# Designing a minibinder against a bacterial chalcone isomerase domain-containing protein

The target is a chalcone isomerase domain-containing protein from Bacteria, possibly one domain of a longer protein. Every structure and every binding effect below is computed, not measured.

Target sequence: MWRKFYLYCIAFLFSISGSSATEAILTLVPNASVVGRGKLSYIFWDIYEATLYAPNRQWNPTKPFALLIKYYQEIDASDIANITVQERHKQGFTDEEKLAAWNAEIRAFLPNIKDGTVLSAACPLGKQTILYQGNQMIGLIKDDKFARLFFGIWLGERTSEPELRRAVLGVL

Starting binder sequence: SLRDFHNNLQDRRREILEDLDDDDDDDNGESGSVLLVFVEIDILLIEKVLKKAREWLRERRRQ

This is the structural model for those sequences.
């Protein structure tokens, strides 16, 4: 029977360090490999770790890639949902029925953010943004301007965290 | 700096919201609102850590 196989699985798990690719990333990014990894911190507080996946460790914004975020801080999903729709309202969107629907949708799919929570965003061919919680797709937008604005937060040359960018691009 | 990153995240959120509001594709508008969660999480966590740092500095000055 498979008792020896079970023991090998236990030993293998103890050898793993750092964040691992999800099945969603492995599916969307052919030959997904870590390009680089960086941590956002302030003084004593780690905020999150970002890992960039791309084919054969080579990031090209016109080819598939994914950014995986592992959080170290905590925020309740209800607070995230409330503030997200409040910001849409403040900036001019006043359709209360849609705001309530978005609040409910976010609360239905988003976990409380805690130490070790993982979210990821994939960019097939530089024109889409797909958000995952683990292997569950929770959002998709087919808009190349959105993708540039969104991933530019971490990967853009004008980022205000250039050391994080260099780390995730593997150029430290 | 983290303060500069916080400011840039708020600017990027505004730009994303403007792009979503101008989009003729209604499906992108709804999905884009959900995707803003990523940006909002970063903003909220940075605010939390900046608050912790201010409180820590105040306690140091009392010594």
């Amino acid at each position: 029977m498979w008792r020896k196989f079970y023991l090998y699985c236990i030993a293998f798990l103890f050898s793993i360090s750092g964040s691992s690719a999800t099945e969603a990333i492995l599916t969307l990014v052919p030959n997904a490999s870590v390009v680089g990894r960086g941590k956002l911190s302030y003084i004593f507080w780690d905020i999150y770790e970002a890992t960039l996946y791309a084919p054969n460790r080579q990031w090209n914004p016109t080819k598939p890639f994914a950014l995986l975020i592992k959080y170290y801080q905590e925020i309740d999903a209800s607070d995230i949902a409330n503030i997200t729709v409040q910001e849409r309202h403040k900036q001019g969107f006043t359709d209360e029925e849609k705001l309530a629907a978005w609040n409910a949708e976010i609360r239905a799919f988003l976990p409380n953010i805690k130490d070790g929570t993982v979210l990821s965003a994939a960019c097939p061919l530089g024109k889409q943004t797909i958000l995952y919680q683990g292997n569950q797709m929770i959002g998709l937008i087919k808009d190349d301007k959105f993708a540039r604005l969104f991933f530019g937060i971490w990967l853009g040359e004008r980022t205000s965290e250039p050391e994080l960018r260099r780390a995730v691009l593997g150029v430290l | 700096s983290l303060r500069d990153f916080h400011n840039n995240l708020q600017d990027r959120r505004r730009e994303i919201l403007e792009d979503l509001d101008d989009d003729d594709d209604d499906d992108n508008g709804e999905s884009g609102s959900v995707l803003l969660v990523f940006v909002e999480i970063d903003i909220l966590l940075i605010e939390k850590v900046l608050k912790k740092a201010r409180e820590w500095l105040r306690e140091r000055r009392r010594q």

## The site

The target offers a greasy surface ringed by charge. Its apolar part includes Leu40, Tyr42, Trp45, Ile47, Ile80, Ile83, Trp102, Phe109, Phe146, Leu149 and Phe150. Around these lie acidic Glu87 and Glu161 and basic Arg88, Lys145 and Arg158.

The 63-residue binder has two helices joined by an acidic loop. Each candidate mutates the parent sequence, meaning the best design so far, and replaces it only if predicted to bind better.

## Candidate 1: F5E + K48H + V49A

In binder helix 1, Phe5 packs on target Leu40, Ile153, Ser160 and Glu161. In helix 2, Lys48 hydrogen-bonds to the backbone of target Glu74, and Val49 packs on target Tyr42, Trp45, Ile47 and Gln73.

The candidate is predicted to strongly diminish binding, so the parent sequence stays. The modelled pose shifts. Glu5 hydrogen-bonds to target Tyr42 but sits near the like charge of Glu161; His48 has only slight contact with Gln73, and Ala49 keeps only Tyr42. Placing an acid beside an acid probably hurts, though the three mutations cannot be separated.

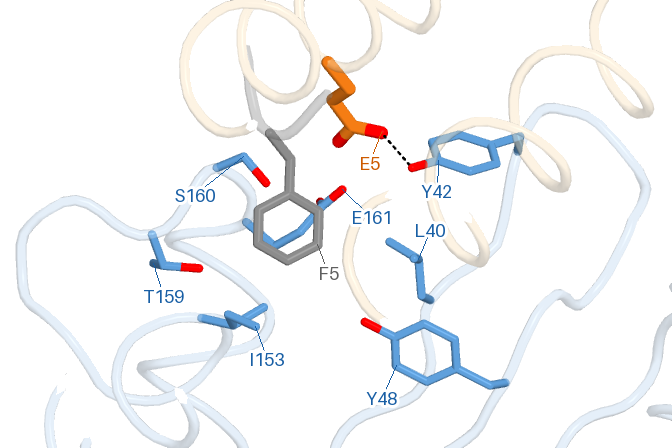
Close-up of F5E, with the old side chain gray, the new one orange and target residues Leu40, Tyr42, Ile153, Ser160 and Glu161 among those in blue. Dashes in these pictures mark polar contacts in a single prediction; a bond that most other predictions lack is treated as absent in the text.

## Candidate 2: S1A + R14K + F38L

Binder Ser1 shares a backbone-to-backbone hydrogen bond with target Ser160. Arg14, in helix 1, lies at the edge of target Gln91. Phe38, in helix 2, packs on target Leu119, Leu131 and Phe150.

Binding is predicted to stay about level, and the parent sequence is kept. Leu38 holds all three of Phe38's contacts, Lys14 still skims Gln91, and Ala1 loses the hydrogen bond. Leucine is apolar like phenylalanine, which may be why the pocket accepts it.

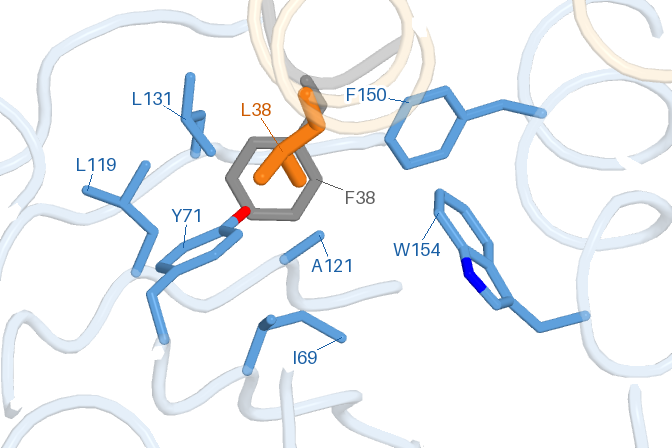
Close-up of F38L, with target residues Tyr71, Leu119, Leu131, Phe150 and Trp154 among those drawn.

## Candidate 3: I16F + F38N + L45I

Binder Ile16, in helix 1, packs on target Phe146 and Leu149. Phe38 is mutated again, this time to a polar residue. Leu45, in helix 2, packs on target Ile47, Tyr71, Gln73 and Ile75.

This candidate is predicted to diminish binding; the parent sequence stays. Asn38 keeps only Phe150, while Phe16 adds that residue to its contacts and Ile45 loses Ile47. A polar side chain in an apolar pocket is a plausible cause, but the other mutations may contribute.

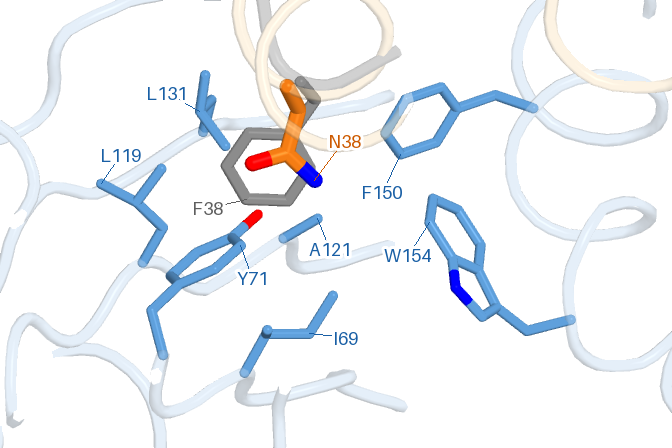
Close-up of F38N, with target residues Tyr71, Leu119, Leu131, Phe150 and Trp154 among those drawn.

## Candidate 4: D21Q + V34M + F38I

Binder Asp21, near the end of helix 1, forms a salt bridge with target Arg88. Val34, in helix 2, packs on target Glu105 and Phe109. Phe38 becomes isoleucine.

No real change in binding is predicted, and the parent sequence stays. Gln21 swaps the salt bridge for a hydrogen bond to the backbone of target Gln91. Met34 moves to Leu131, and Ile38 keeps Leu131 and Phe150. The polar contact gained at position 21 may offset the lost charge pairing.

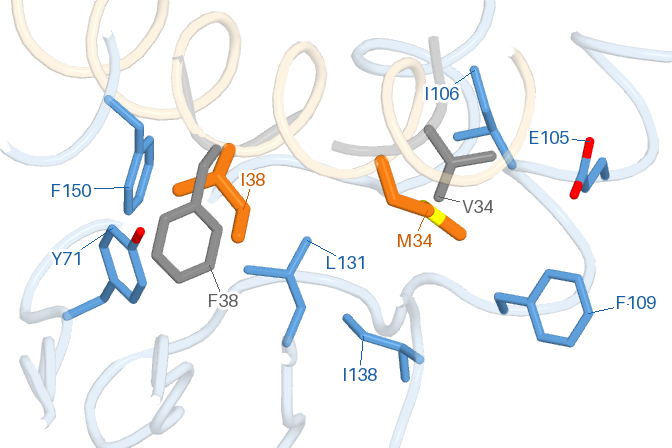
Close-up of F38I and V34M, with target residues Tyr71, Glu105, Phe109, Leu131 and Phe150 among those drawn.

## Candidate 5: L35N + L45F + K52A

Binder Leu35, in helix 2, packs on target Leu131, Gly139, Leu140, Ile141 and Phe146. Leu45 lies against Ile47, Tyr71, Gln73 and Ile75. Lys52, further along the helix, packs on target Trp45 and hydrogen-bonds to Gln73.

The candidate is predicted to diminish binding by a large margin, so the parent sequence stays. The pose shifts: Asn35 now meets target Phe146, Leu149 and Phe150, Phe45 adds Glu74, and Ala52 loses its hydrogen bond. A polar amide among apolar residues may be costly, but its effect is not isolated.

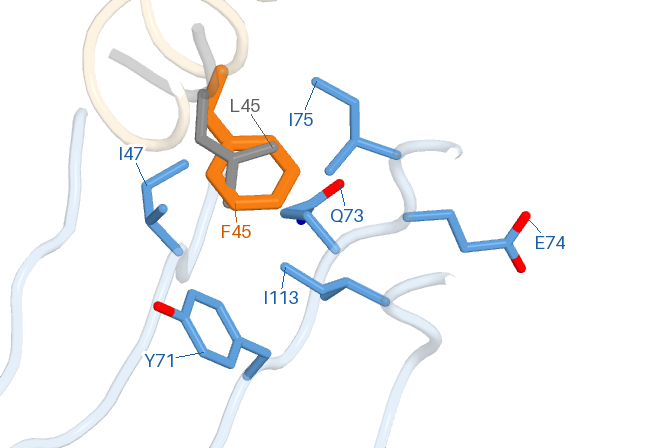
Close-up of L45F, with target residues Ile47, Tyr71, Gln73, Glu74, Ile75 and Ile113 drawn.

## Candidate 6: L9M + L17I + K52R

Binder Leu9 packs on target Ile153, and Leu17, also in helix 1, packs on target Arg88 and Gln91. Lys52 again spans Trp45 and Gln73.

Predicted binding is essentially unchanged; the parent sequence stays. Met9 keeps Ile153, Ile17 adds Glu87, and Arg52 retains both the packing and the hydrogen bond. Each mutation preserves the general character of its side chain, which likely explains the neutral result.

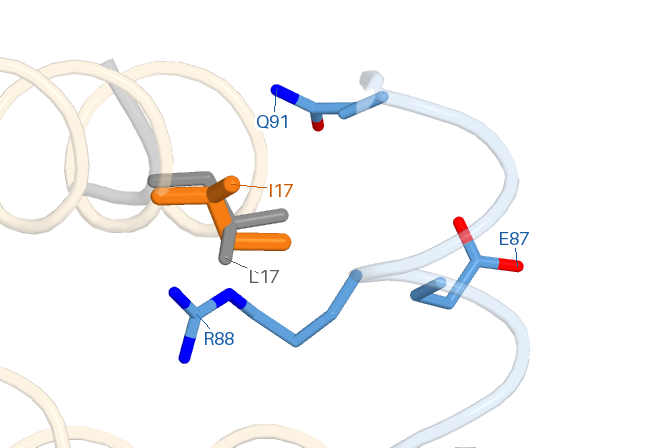
Close-up of L17I, with target residues Glu87, Arg88 and Gln91 drawn.

## Candidate 7: L35T + L45F + W56A

Leu35 and Leu45 are mutated together again, from the same starting contacts as before. Binder Trp56, late in helix 2, packs on target Phe44 and Trp45.

The candidate is predicted to neither boost nor diminish binding appreciably, and the parent sequence stays. Thr35 hydrogen-bonds to the backbone of target Phe146 and packs on Phe146, Leu149 and Phe150. Phe45 adds Glu74 and Ile113, while Ala56 keeps Trp45 alone. The wider contact of the larger Phe45 may compensate for the trimmed Trp56.

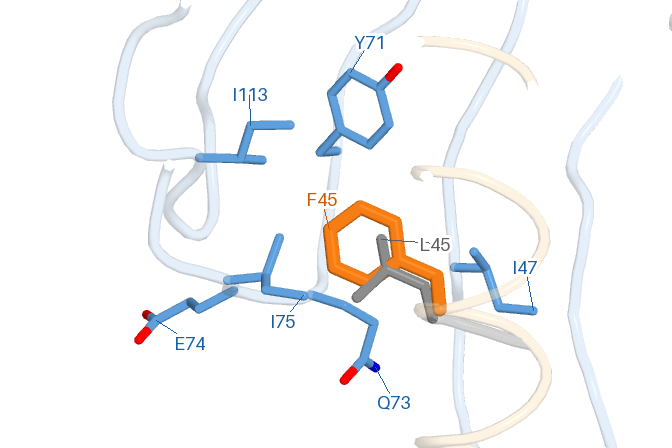
Close-up of L45F, with target residues Ile47, Tyr71, Gln73, Glu74, Ile75 and Ile113 drawn.

## Candidate 8: L9W + L17P + E40Y

Leu9 and Leu17 keep their parent contacts with target Ile153 and with Arg88 and Gln91. Binder Glu40, in helix 2, packs on target Ile83.

Binding is again predicted to hold about steady, with the parent sequence retained. Trp9 stays on Ile153, Pro17 keeps only Gln91, and Tyr40 reaches both Ile83 and Glu87. Elsewhere, binder Glu15 gains a salt bridge with target Arg158, an opposite-charge pairing that may balance the lost contacts.

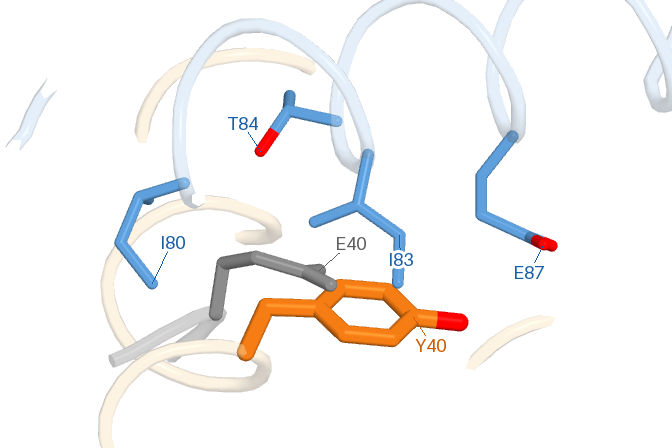
Close-up of E40Y, with target residues Ile80, Ile83, Thr84 and Glu87 drawn.

## Candidate 9: R13N + E30L + D42N

Binder Arg13, in helix 1, packs on target Glu87 and forms a salt bridge with it. Glu30, at the start of helix 2, grazes target Trp102. Asp42, mid-helix, hydrogen-bonds to target Tyr48 and packs on it.

The mutations together are predicted to diminish binding, so the parent sequence stays. Asn13 gives up Glu87 for a glancing touch on Arg88, Leu30 remains peripheral, and Asn42 keeps both contacts with Tyr48. Loss of the charge pair at position 13 is the likeliest reason.

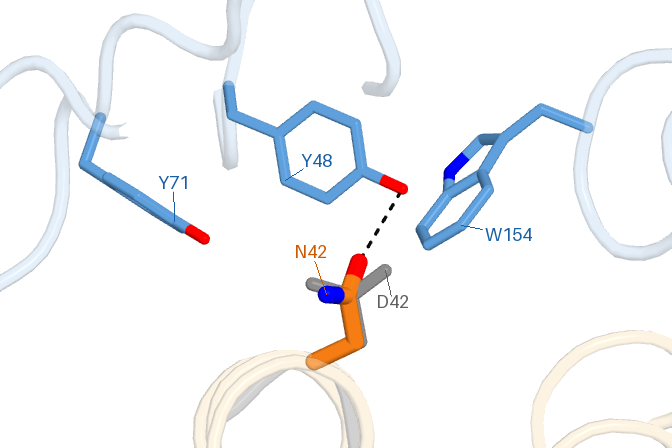
Close-up of D42N, with target residues Tyr48, Tyr71 and Trp154 drawn.

## Candidate 10: L2F + L9Y + E15Y

Binder Leu2, at the start of helix 1, packs on target Leu40, Tyr42 and Ile47, and its backbone hydrogen-bonds to Glu161. Leu9 packs on Ile153. Glu15 packs on target Leu149.

This candidate is predicted to diminish binding, leaving the parent sequence in place. Phe2 has no lasting contact with the target. Tyr9 moves to Ser160 and Glu161, with a hydrogen bond to the latter, and Tyr15 packs on Arg158. The larger Phe2 may not fit where leucine did, though all three mutations could matter.

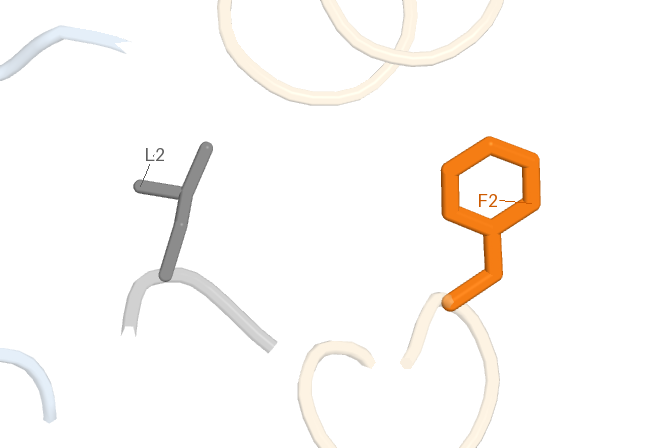
Close-up of L2F, with the old binder laid onto the new pose and no target residue close enough to be drawn.

## Candidate 11: L9V + N28D + E40D

Leu9 packs on target Ile153, and Glu40 on Ile83. Binder Asn28, in the loop, packs on target Ile141 and hydrogen-bonds to the backbone of Lys142.

Little change in binding is predicted; the parent sequence stays. Val9 keeps Ile153. Asp28 loses its steady contacts, while Asp40 trades Ile83 for a hydrogen bond to target Thr84. That new polar contact may offset part of the loss in the loop.

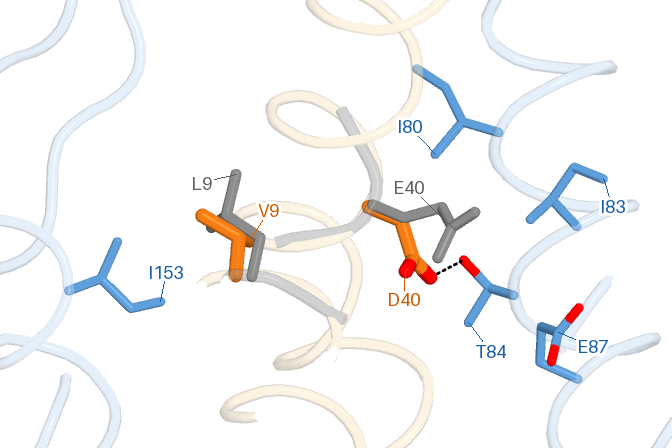
Close-up of E40D and L9V, with target residues Ile80, Ile83, Thr84, Glu87 and Ile153 drawn.

## Candidate 12: R13I + R14Y + E40D

Arg13 holds its salt bridge with target Glu87, Arg14 skims Gln91, and Glu40 packs on Ile83.

The candidate is predicted to diminish binding severely, so the parent sequence stays. Ile13 only grazes Arg88 and Gln91, and Tyr14 packs on Gln91. Asp40 gains a hydrogen bond to Thr84 and a salt bridge with Arg88. Removing the positive charge that faces Glu87 probably contributes, but the contacts do not fully explain so large a drop.

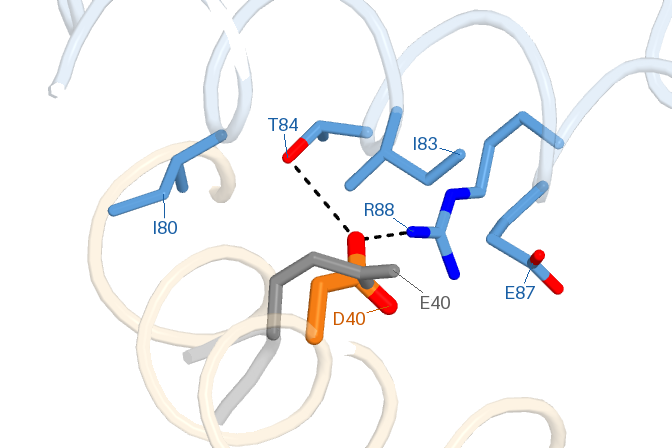
Close-up of E40D, with target residues Ile80, Ile83, Thr84, Glu87 and Arg88 drawn.

## Candidate 13: L2V + E40D + K48Y

Leu2 packs on target Leu40, Tyr42 and Ile47; Glu40 packs on Ile83; Lys48 hydrogen-bonds to the backbone of Glu74.

Binding is predicted to diminish, and the parent sequence stays. Val2 retains Tyr42 and the backbone bond to Glu161 but loses Leu40 and Ile47. Asp40 packs on Thr84, and Tyr48 merely brushes Gln73 and Glu74. The smaller Val2 probably covers less of the apolar patch, though Lys48's lost hydrogen bond may matter too.

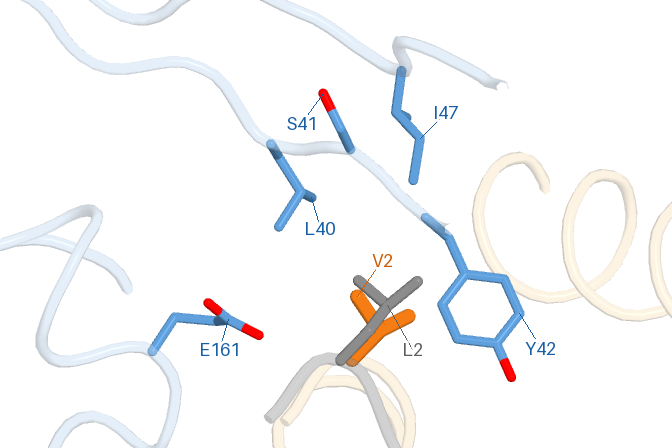
Close-up of L2V, with target residues Leu40, Ser41, Tyr42, Ile47 and Glu161 drawn.

## Candidate 14: R12H + L50M + A53I

Binder Arg12, in helix 1, packs on target Ile153. In helix 2, Leu50 packs on target Tyr42, and Ala53 on Tyr42 and Trp45.

The combination is predicted to diminish binding; the parent sequence stays. His12 keeps Ile153, Met50 has no steady contact, and Ile53 exchanges Tyr42 for Ile43 while holding Trp45. Binder Leu2 also loses Leu40 and Ile47. The bulkier Ile53 may disturb a close fit, but no mutation is isolated.

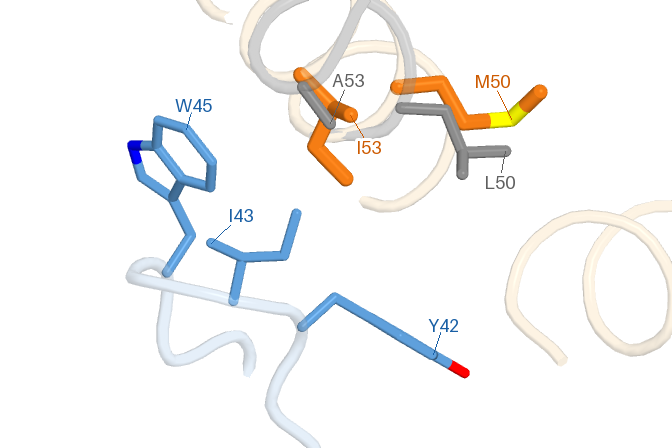
Close-up of A53I and L50M, with target residues Tyr42, Ile43 and Trp45 drawn.

## Candidate 15: F5M + D22S + S33A

Phe5 packs on target Leu40, Ile153, Ser160 and Glu161. Binder Asp22, in the acidic loop, has no steady target contact. Ser33, in helix 2, hydrogen-bonds to target Arg88 and packs on Trp102.

This candidate is predicted to boost binding and becomes the new parent sequence. Met5 keeps Leu40 and Glu161, Ser22 remains without contact, and Ala33 stays on Trp102 without the hydrogen bond. Binder Leu20 now packs on Arg88 and Trp102. Apolar Ala33 may suit Trp102, but the contacts, some of them lost, do not clearly explain the gain.

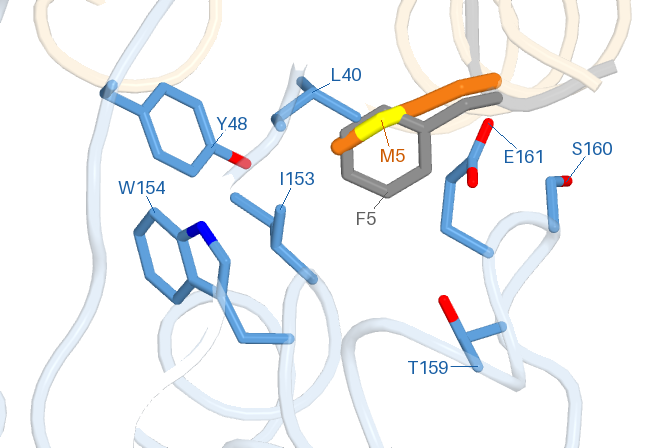
Close-up of F5M, with target residues Leu40, Ile153, Trp154, Ser160 and Glu161 among those drawn.

## Candidate 16: L9P + L35R + L36N

In the new parent sequence, Leu9 only grazes target Ile153. Leu35 packs on target Phe146, Leu149 and Phe150, and its neighbor Leu36 packs on Trp102.

The candidate is predicted to diminish binding drastically, so the parent sequence from F5M + D22S + S33A stays. The model settles on no reliable placement for this binder, so no new contacts can be described. Putting a charged and a polar residue where two leucines met apolar surface is a likely cause; Pro9 may add to it.

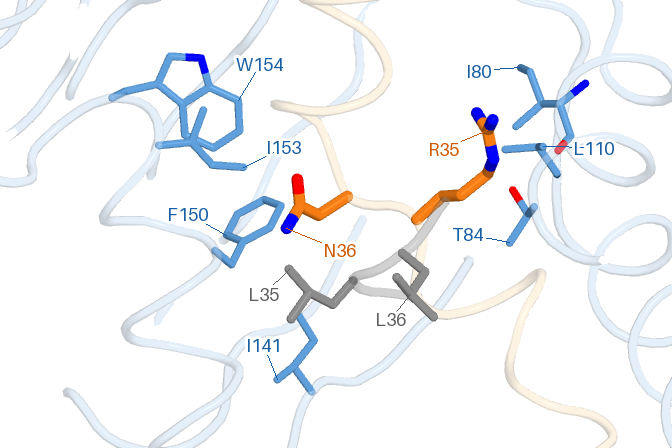
Close-up of L35R and L36N, with the variant laid onto the earlier design's pose and target residues Ile80, Ile141, Phe150 and Ile153 among those drawn.

## Candidate 17: D27L + G29D + L45A

Binder Asp27, in the loop, has no steady contact. Gly29, at the start of helix 2, lies at the edge of target Trp102. Leu45 packs on target Ile47, Tyr71, Gln73 and Ile75.

The candidate is predicted to boost binding and becomes the parent sequence. Asp29 forms a salt bridge with target Arg88, and its backbone hydrogen-bonds to Trp102. Leu27 just reaches Asp143, while Ala45 keeps only Gln73. The new opposite-charge pair with Arg88 is the likeliest source of the gain, though the mutations were not tested apart.

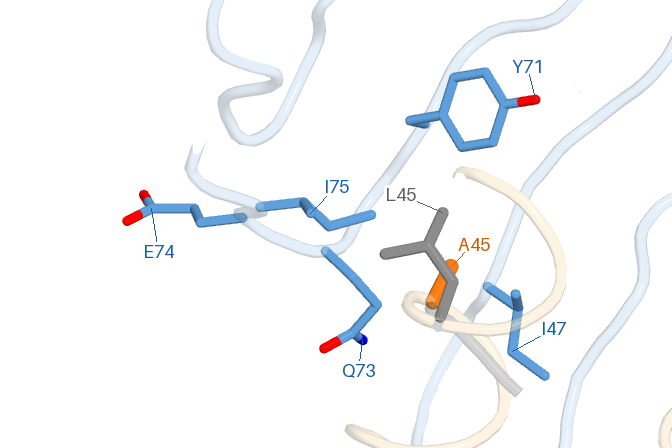
Close-up of L45A, with target residues Ile47, Tyr71, Gln73, Glu74 and Ile75 drawn.

## The best design

The last candidate is the overall best, and its predicted binding is far stronger than the starting design's. It carries F5M + D22S + D27L + G29D + S33A + L45A.

Final binder sequence: SLRDMHNNLQDRRREILEDLDSDDDDLNDESGAVLLVFVEIDILAIEKVLKKAREWLRERRRQ

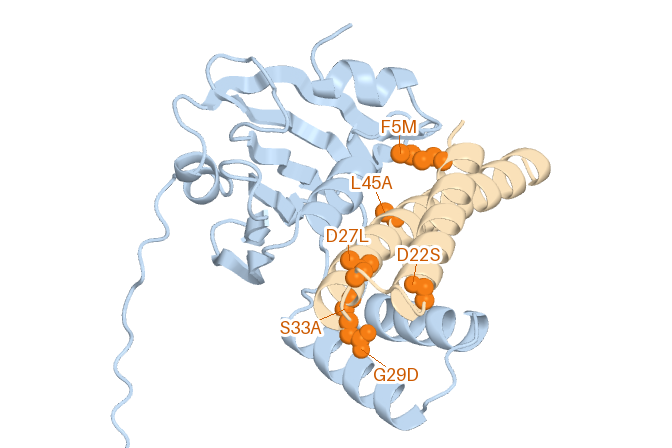
The whole final complex, with the target pale blue, the binder pale orange and the side chains that differ from the start shown as orange spheres.

## What this target wants from a binder

The predictions favor an apolar face on helix 2. Val34, Leu35, Val37, Phe38, Ile41 and Leu44 cover the target's greasy surface. Position 38 accepts leucine or isoleucine, whereas asparagine appears in a weaker candidate. Position 35 tolerates threonine, but asparagine and arginine both fall in much weaker combinations.

On helix 1, leucine looks best at position 2, since phenylalanine and valine both coincide with predicted losses. Position 5 favors an apolar side chain: methionine is in an improved candidate, while glutamate, close to target Glu161, is in a much weaker one. Position 9 is lenient, taking methionine, valine or tryptophan.

Charge should complement the target. Arg13 pairs with Glu87, and both of its replacements accompany losses. In the final model, Asp21 and Asp29 face Arg88, Asp19 and Asp26 face Lys145, and Glu15 faces Arg158. No single pair need be essential, as D21Q came in a neutral combination. Lys48 also seems worth keeping, since histidine and tyrosine both appear in weaker candidates.

Position 45 need not be large: alanine occurs in the best design, and phenylalanine gave mixed results. Position 40 is unresolved, because aspartate appears in both neutral and weaker combinations. The main things to avoid are polar or charged residues against the apolar surface and acids beside Glu161. Most of these lessons come from mutations made together, so they are leads to test one at a time.